# Mutating a nanobody against the disulfide-bond oxidoreductase YfcG

Target, YfcG: MIDVYTAHTPNGVKVPIALEELGVPYRMHRINLGANEQKRPEFLRLNPNGRIPAIVDPEGPGGLPLSVFESGAILWYLAEKFPGLMPGDPVERIRALEYTFFQVGGIGPMFGQAGWFARHTERMPLAIDRYQAEARRLTAVLEARLQAVPWLAGHVYSVADVMNFGWLRAPQYAGVNLEEFPAVQGWVERIAARPAVLRGLQALA

Starting nanobody (both chains are numbered sequentially, with no antibody scheme): QVQLQESGGGLVQAGGSLRLSCAASGSTFDIFDMGWYRQAPGKQREFVAISVAGVTDYAGSVKGRFTISRDNAKNTVYLQMNSLEPEDTAVYYCNVYTVSGSYWGQGTQVTVSA

A model of the two together, with the target as the first chain:
Amino acid sequence: MIDVYTAHTPNGVKVPIALEELGVPYRMHRINLGANEQKRPEFLRLNPNGRIPAIVDPEGPGGLPLSVFESGAILWYLAEKFPGLMPGDPVERIRALEYTFFQVGGIGPMFGQAGWFARHTERMPLAIDRYQAEARRLTAVLEARLQAVPWLAGHVYSVADVMNFGWLRAPQYAGVNLEEFPAVQGWVERIAARPAVLRGLQALA
Amino acid sequence: QVQLQESGGGLVQAGGSLRLSCAASGSTFDIFDMGWYRQAPGKQREFVAISVAGVTDYAGSVKGRFTISRDNAKNTVYLQMNSLEPEDTAVYYCNVYTVSGSYWGQGTQVTVSA
């Protein structure tokens, strides 16, 4: 049984959502971020960066226990091990990888920074404007893609959609208005309507 | 920080209706999903309703009788409870999700008499 160490954040929900989509049993370990449980020695042995999510797969490669951190690595690992979230088509598999890295290096950090500066008590207009503009630009990249195909990797729902959904369901945090991005808005709604997504979110309630 | 306050609970006869409210205050612009849970005496807290990106879902036991809605201008989520049954008796909690985690209210008692 896979052990999941996470909290209800845009990054933290990706893992239970992925496991529900794959139909894989898991044990939830909620990490209290307010109590800094992610900074305790026992958690740092799972992830030296001190951040959620992290997993332990007792039956990793060679039948040996494996811990994995970084939501992108976790989701990619699960999608390769269990059928249901990896495109079968080789080109769509590469697109899934592209939009996974797009989330890791773009959507996640830029949405996070945009929201942090917007909420910081010392107002820094240049930083706020810069990060909000980048968040909107990245959303426009997704908009153009989703105007052409139903899912980020192409014709099938994949790990790429789960990776990006967590932040794109909270666009106002980054100053993004999805009324400007109707294909993204429809895509978010389609993902939110999936029973596995609702179960994954409920697992962290 | 987000603080939640439930209201609208009370005593009602079977077949009756109640409307629960949950008002959010504090850093409310971070709130993106809202839901309702309940806990009957001697039981575990259970899911009732959720609103995610405008999509709603319900526990099977309340489908068709309960409706979740929200007023973003007031940062308030509602639970309209119709055709109440004695089995709906519980403390009802609202729950909200933010980028930094989730928050819970203190609960409001709903009692449905036969």
């Amino acid at each position: 049984m896979i052990d999941v160490y996470t909290a209800h954040t845009p990054n933290g929900v990706k893992v239970p959502i992925a496991l529900e989509e794959l139909g894989v049993p898991y044990r939830m370990h909620r990490i209290n971020l307010g109590a800094n449980e992610q900074k305790r020695p026992e958690f740092l042995r799972l992830n030296p960066n001190g951040r959620i999510p992290a997993i332990v797969d007792p039956e990793g490669p060679g039948g040996l226990p494996l811990s994995v951190f970084e939501s992108g690595a976790i989701l990619w690992y699960l999608a390769e091990k269990f059928p249901g979230l990896m495109p079968g088509d080789p080109v769509e598999r590469i697109r899934a990888l592209e939009y996974t890295f797009f989330q890791v290096g773009g959507i996640g950090p830029m949405f996070g920074q945009a929201g942090w500066f917007a909420r910081h008590t010392e107002r820094m207009p240049l930083a706020i404007d810069r990060y909000q503009a980048e968040a909107r630009r990245l959303t426009a990249v997704l908009e153009a893609r989703l105007q052409a195909v139903p899912w980020l990797a192409g014709h099938v729902y994949s790990v790429a959609d789960v990776m990006n959904f967590g932040w794109l369901r909270a666009p106002q945090y980054a100053g993004v208005n999805l009324e400007e991005f109707p294909a993204v808005q429809g895509w978010v709604e389609r993902i939110a309507a999936r029973p596995a997504v609702l179960r994954g979110l409920q697992a962290l309630a | 920080q987000v603080q939640l306050q439930e209201s609208g609970g009370g005593l009602v006869q079977a077949g009756g209706s109640l409307r629960l409210s949950c008002a959010a205050s504090g850093s409310t612009f971070d709130i993106f999903d809202m839901g309702w849970y309940r806990q009957a005496p001697g039981k575990q807290r259970e899911f009732v309703a959720i609103s995610v990106a405008g999509v709603t879902d319900y526990a099977g036991s309340v489908k068709g009788r309960f409706t979740i809605s929200r007023d973003n201008a007031k940062n308030t989520v509602y639970l309209q409870m119709n055709s109440l049954e004695p089995e709906d008796t519980a403390v009802y909690y609202c729950n909200v999700y933010t980028v930094s985690g989730s928050y819970w209210g203190q609960g409001t008692q709903v009692t449905v008499s036969a």

Every structure and binding outcome here was computed, and nothing was measured.

## Candidate 1: F32V+Y97F

The nanobody's F32, in CDR1, rested against target R169 and A170, while its Y97, in CDR3, lay against target H8. Shrinking the first to valine and removing the hydroxyl of the second gave a predicted gain, and this candidate became the current lead.

V32 kept both neighbours, and F97 added target A205 to H8. Neither the ring at 32 nor the hydroxyl at 97 seemed necessary, though the gain could not be assigned to either mutation.

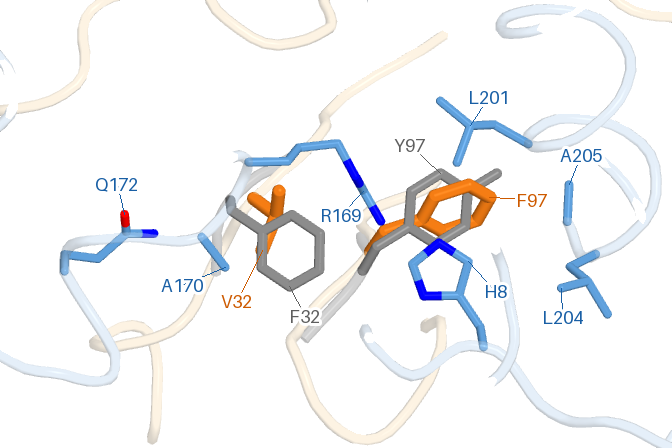
F32V+Y97F, with old side chains in gray, new ones in orange, and target residues including H8, R169, A170 and A205 in blue. The close-ups each come from a single predicted structure, whose polar contacts are dashed; the text follows the consensus of the predictions, so the two can differ.

## Candidate 2: D57E+S100R

This pair lengthened CDR2's D57, which touched target L198, and put arginine at CDR3's S100, which grazed target H8. A large predicted loss followed, and the lead was unchanged.

The nanobody could not be placed reliably, so there were no new contacts to interpret. A longer acid beside leucine or a bulky cation near histidine might each have fitted poorly.

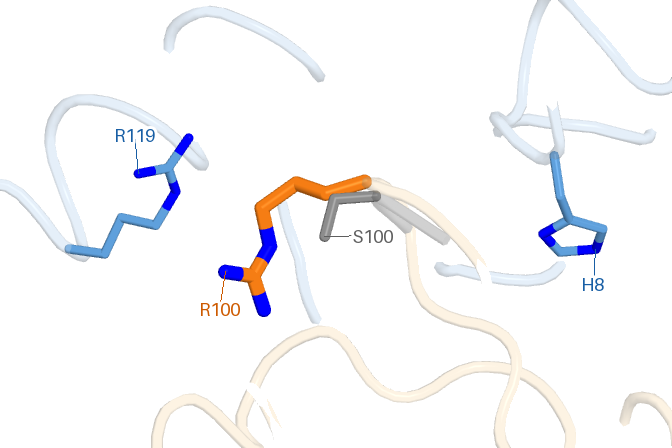
S100R with target H8 and R119.

## Candidate 3: D30E+T98S

In CDR1, D30 contacted target Y173 and formed a salt bridge with target R119. In CDR3, T98 made a backbone hydrogen bond to target H8. The two conservative mutations produced a predicted gain and were carried forward.

E30 retained only Y173, and S98 just brushed H8. The interface had shed polar interactions, so the contacts did not explain the improvement.

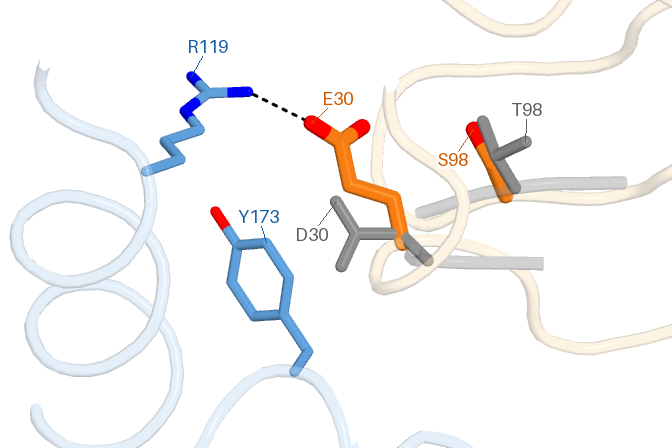
D30E+T98S with target R119 and Y173.

## Candidate 4: V32I+V99L

Two binder valines each grew by a carbon: V32, beside target R169 and A170, and CDR3's V99, nestled against target P10, W167 and Y173. Modest as the mutations were, the predicted loss was large, and both were dropped.

No dependable arrangement of the complex emerged. Side-chain shape may have mattered at one or both sites, since even similar hydrophobic residues fill space differently.

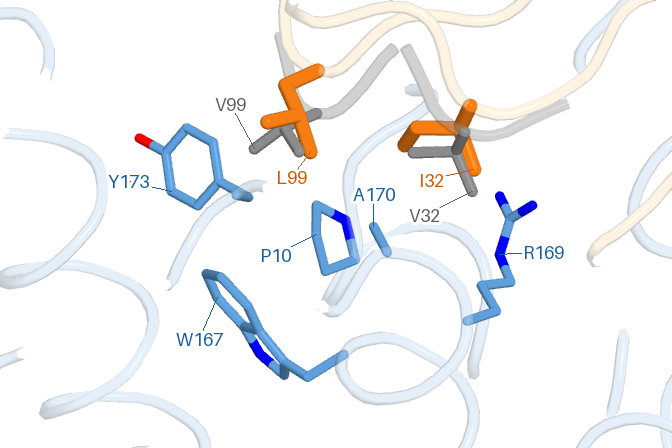
V32I+V99L among target P10, W167, R169, A170 and Y173.

## Candidate 5: I50K+V55M

Both mutations fell in CDR2, where I50 lightly touched target L198 and V55 sat against target A192 and A193. The candidate was set aside after a large predicted loss.

Its position on the target was uncertain. Lysine may have brought an unpaired charge to a nonpolar surface, or methionine may have been too long to sit against the helical alanines.

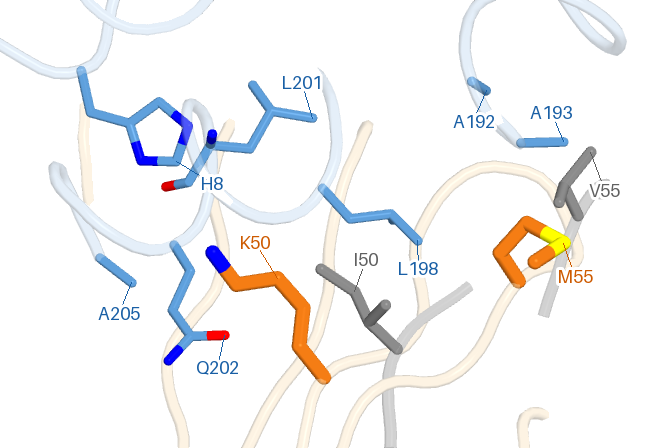
I50K+V55M near target A192, A193, L198 and L201.

## Candidate 6: S102L

Leucine replaced S102, a CDR3 residue in contact with target H8. Predicted binding was essentially unchanged, so the current lead kept its serine.

L102 leaned on target A205 instead, and binder I31 gained a backbone hydrogen bond to target Q172. There was apparently room for a larger nonpolar group, but no net benefit from it.

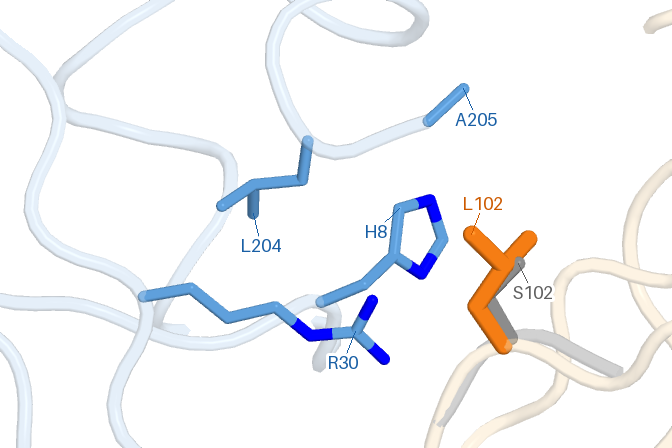
S102L with target H8, L204 and A205.

## Candidate 7: S102T

The same serine beside target H8 became threonine, keeping its hydroxyl and adding a methyl group. That was enough for a large predicted loss, and the mutation was discarded.

T102 only skimmed target H8 and L204. The backbone hydrogen bond between binder G101 and target H8 disappeared, as did the contact of framework W104 with target A205. Unlike leucine, threonine branches right beside the backbone, which may have displaced this stretch of the binder.

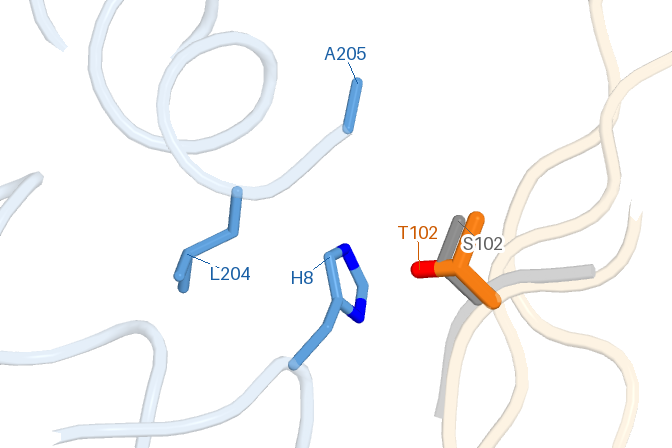
S102T beside target H8, L204 and A205.

## Candidate 8: E30W+V32Y+S102G

Large aromatics replaced binder E30, which touched target Y173, and V32, which touched target R169 and A170. Binder S102, next to target H8, lost its side chain. The outcome was a large predicted loss, leaving the lead in place.

The model offered no trustworthy placement. Crowding in CDR1 and added flexibility in CDR3 were both plausible causes, and could not be separated.

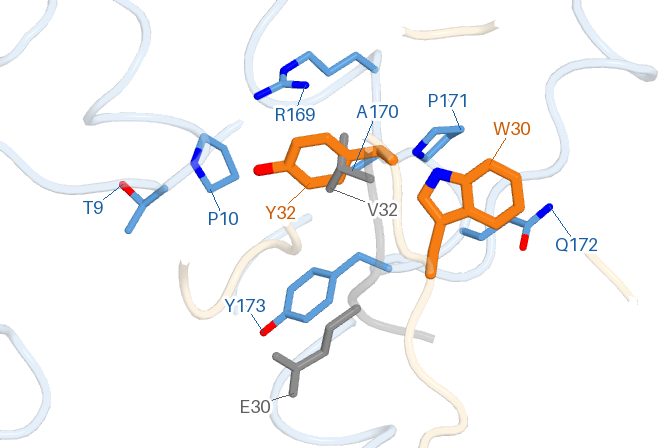
E30W+V32Y with target R169, A170, Q172 and Y173.

## Candidate 9: G101V

CDR3's G101 was hydrogen-bonded to target H8, backbone to backbone. Introducing valine here caused a large predicted loss on its own, and glycine stayed.

No well-defined complex was obtained. Glycine allows close approaches and backbone angles that valine disfavours, and the loop probably needed one of these properties.

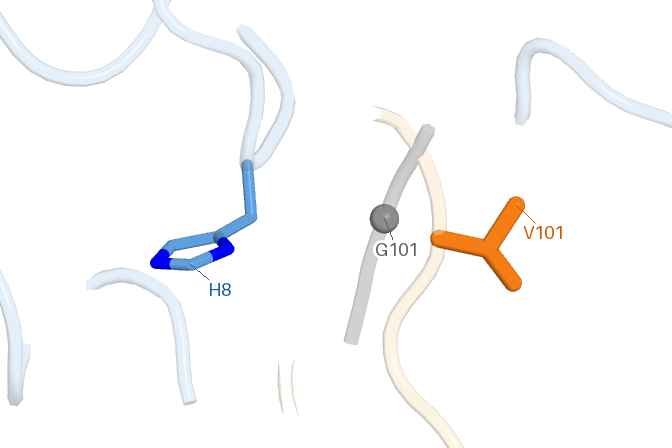
G101V next to target H8.

## Candidate 10: E30H+S102G

Histidine took the place of binder E30, against target Y173, and glycine that of binder S102, against target H8. Relative to the current lead, this was a large predicted loss, and neither was kept.

The binding geometry was unresolved. As in candidate 8, both the acid at 30 and the side chain at 102 were gone, so either removal could have been responsible.

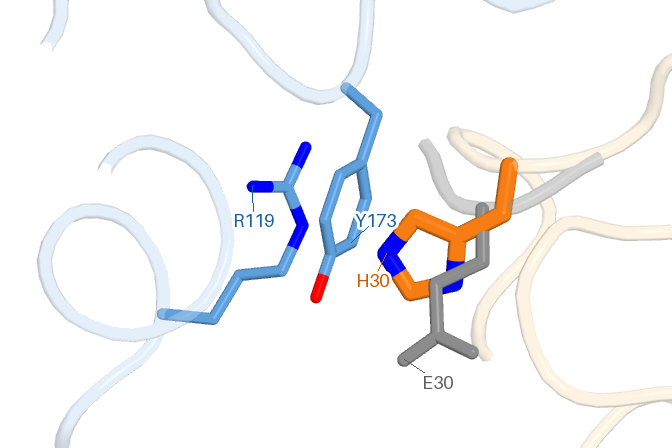
E30H with target R119 and Y173.

## Candidate 11: D33K+V52H

CDR1's D33 formed a salt bridge with target R169, and CDR2's V52 lay among target A192, L198 and L201. Reversing the charge of one and making the other histidine led to a large predicted loss. The lead stood.

Although the new contacts could not be determined, chemistry suggested two problems. Lysine would tend to repel R169, and a polar ring would suit the alanine and leucine patch less well than valine.

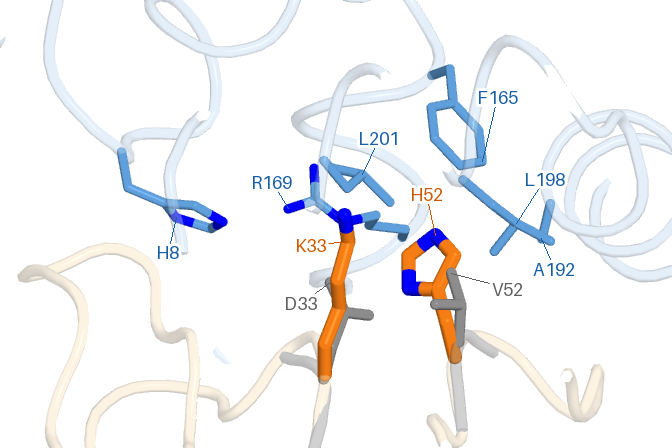
D33K+V52H overlaid on the earlier design's pose, with target R169, A192, L198 and L201.

## Candidate 12: E30R+G101I

Binder E30, touching target Y173, became arginine, and binder G101, bonded to the backbone of target H8, became isoleucine. The pair was rejected with a large predicted loss.

The nanobody found no convincing position. Isoleucine probably shared valine's difficulty at 101, while a positive charge near target R119 might have added repulsion.

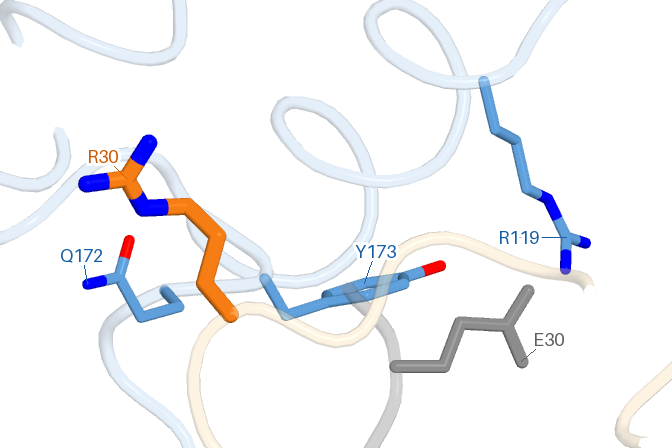
E30R superimposed on the earlier design's pose, with target R119, Q172 and Y173.

## Candidate 13: S98I+V99F

Two CDR3 neighbours were enlarged: S98, in marginal contact with target H8, and V99, against target P10, W167 and Y173. The prediction showed neither gain nor loss, and the current lead was retained.

I98 had no consistent partner. F99 kept the valine's contacts and added target A170, but binder G101 lost its hydrogen bond to H8. Extra packing may have offset the missing bond. Since phenylalanine fitted, bulk at 99 alone was an unlikely explanation for candidate 4.

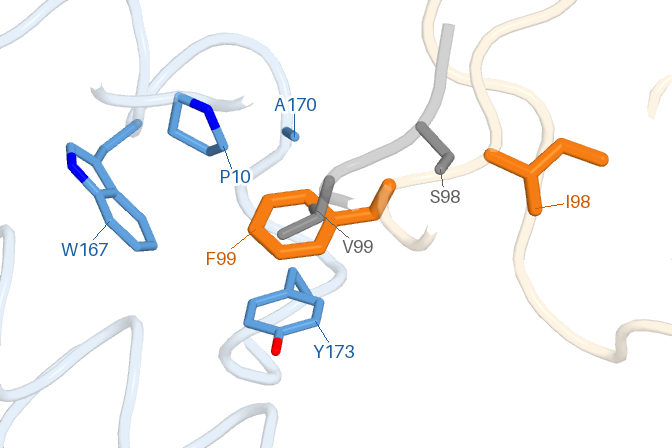
S98I+V99F among target P10, W167, A170 and Y173.

## Candidate 14: S102R

A long, charged arginine replaced binder S102 at its contact with target H8. The result was a large predicted loss, so serine remained.

R102 nevertheless touched target H8 and A205, and hydrogen-bonded to H8 and the backbone of target L201. Binder W104, however, lost A205, as it had with threonine but not with leucine. Preserving that tryptophan contact may have mattered more than adding hydrogen bonds.

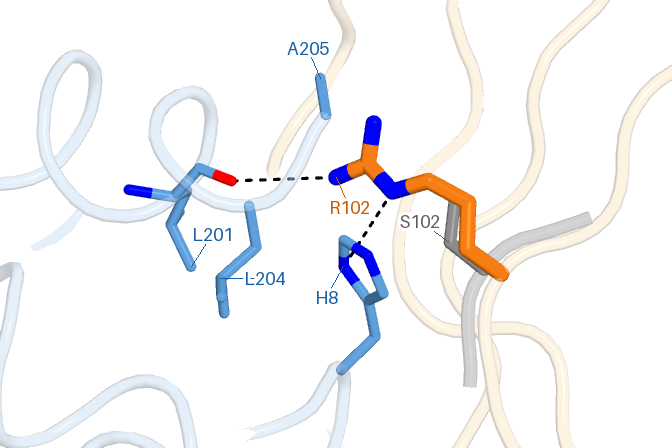
S102R with target H8, L201, L204 and A205.

## Candidate 15: D33W

Binder D33, the salt-bridge partner of target R169, was changed to tryptophan. A large predicted loss ruled the mutation out.

The complex could not be modelled with confidence. Tryptophan can stack against arginine, but here it apparently could not stand in for a small acid. Together with candidate 11, this suggested that position 33 needed negative charge, compactness or both.

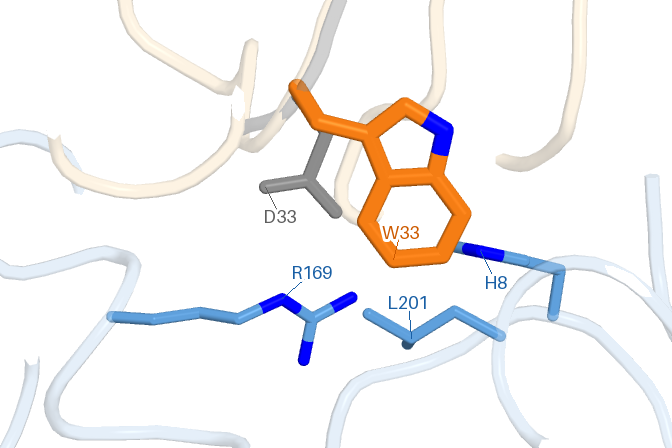
D33W laid over the earlier design's pose, with target H8, R169 and L201.

## Candidate 16: S100F

CDR3's S100, which made only glancing contact with target H8, became phenylalanine. This single mutation brought a large predicted gain and established a new lead.

F100 settled against target Y173. Elsewhere, binder N95 picked up target A205, and binder F29 left target R119. The likely benefit was aromatic packing from a position that had contributed little, something the arginine in candidate 2 would have been less suited to provide.

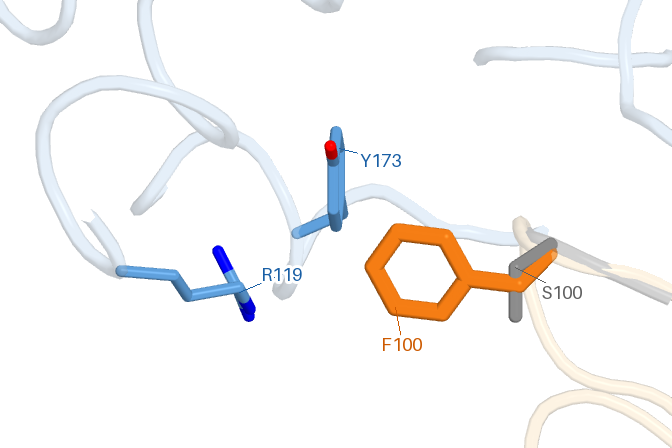
S100F with target R119 and Y173.

## Candidate 17: T56K+D57T+V99F

In CDR2, T56 had no stable target contact and D57 lay against target L198. In CDR3, V99 now touched target P10 and Y173. Mutating all three yielded a predicted gain, and the candidate took over as the current lead.

K56 still had no regular partner, T57 kept L198, and F99 met target A170, Q172 and Y173. Binder I50, F97 and F100 gained contacts with target L198, L201 and T9, respectively, while binder V32 lost target R169 and framework F47 lost target Q202.

Removing a charge beside leucine may have helped, as may placing two rings against Y173. No mutation could be credited individually, and V99F had earlier been part of a neutral pair.

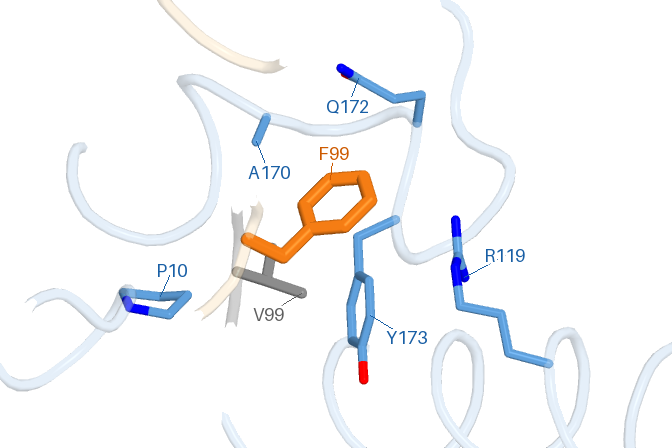
V99F near target P10, A170, Q172 and Y173.

## Candidate 18: I31V+N95Y

CDR1's I31, at the edge of target Q172, was shortened, and CDR3's N95, by now only faintly touching target A205, became tyrosine. The candidate showed a large predicted loss and was not adopted.

V31 made a backbone hydrogen bond to Q172, and Y95 pressed against A205. Binder F29 and E30 gained packing with target R119, and binder V32 with target R169. Meanwhile binder I50 and V52 both lost target L198, and binder F99 lost Q172. The nanobody may have shifted toward its CDR1 side at the expense of more valuable hydrophobic contacts.

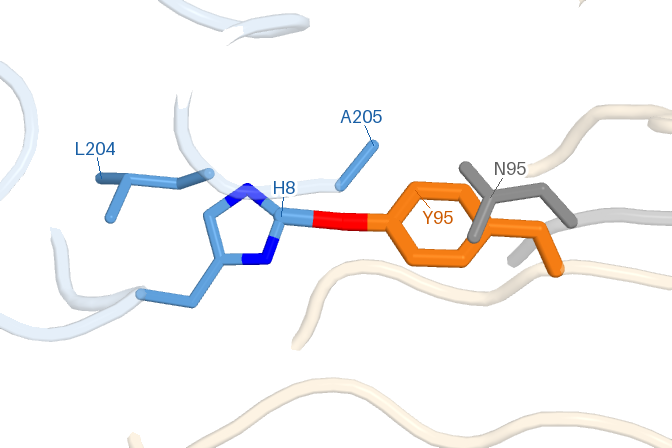
N95Y with target H8, L204 and A205.

## The resulting design

Candidate 17 was the best overall, with a confidently modelled interface and a large predicted gain over the start. It carried D30E+F32V+T56K+D57T+Y97F+T98S+V99F+S100F.

Its sequence: QVQLQESGGGLVQAGGSLRLSCAASGSTFEIVDMGWYRQAPGKQREFVAISVAGVKTYAGSVKGRFTISRDNAKNTVYLQMNSLEPEDTAVYYCNVFSFFGSYWGQGTQVTVSA

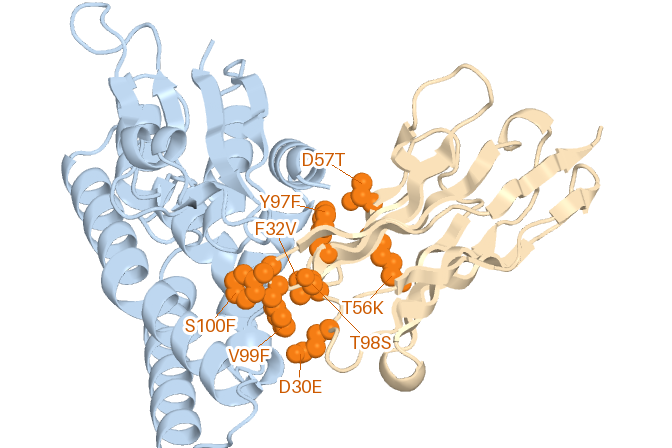
The whole final complex, with the target in pale blue, the binder in pale orange, and side chains that differ from the start as orange spheres.

## What YfcG wanted from a binder

The predictions favoured an aromatic CDR3. Binder F100, the only mutation to give a gain by itself, ended up against target T9, P10 and Y173. Binder F99 covered target A170, Q172 and Y173, and F97 bridged target H8, L201 and A205. Beside these rings, the models preferred glycine at 101, bonded to the H8 backbone, and serine or leucine at 102, leaving framework W104 against A205.

In CDR2, the favoured side chains were compact and uncharged. Binder I50, V52, V55 and T57 together covered the helical surface around target A192, A193, L198 and L201. In CDR1, the best model had a small V32 against target A170 and paired two acids with target arginines: D33 with R169, and E30 with R119. The evidence for D33 was stronger, since position 30 was never mutated alone and its salt bridge came and went.

The predictions argued most directly against tryptophan at binder position 33, valine at 101, and threonine or arginine at 102. Less certainly, because the mutations came in combinations, they disfavoured positive charge at 30, 33, 50 or 100, histidine at 52, and larger residues at 32 or 95. Added hydrogen bonds did not rescue candidates that loosened the packing on target L198 or pulled binder W104 away from target A205.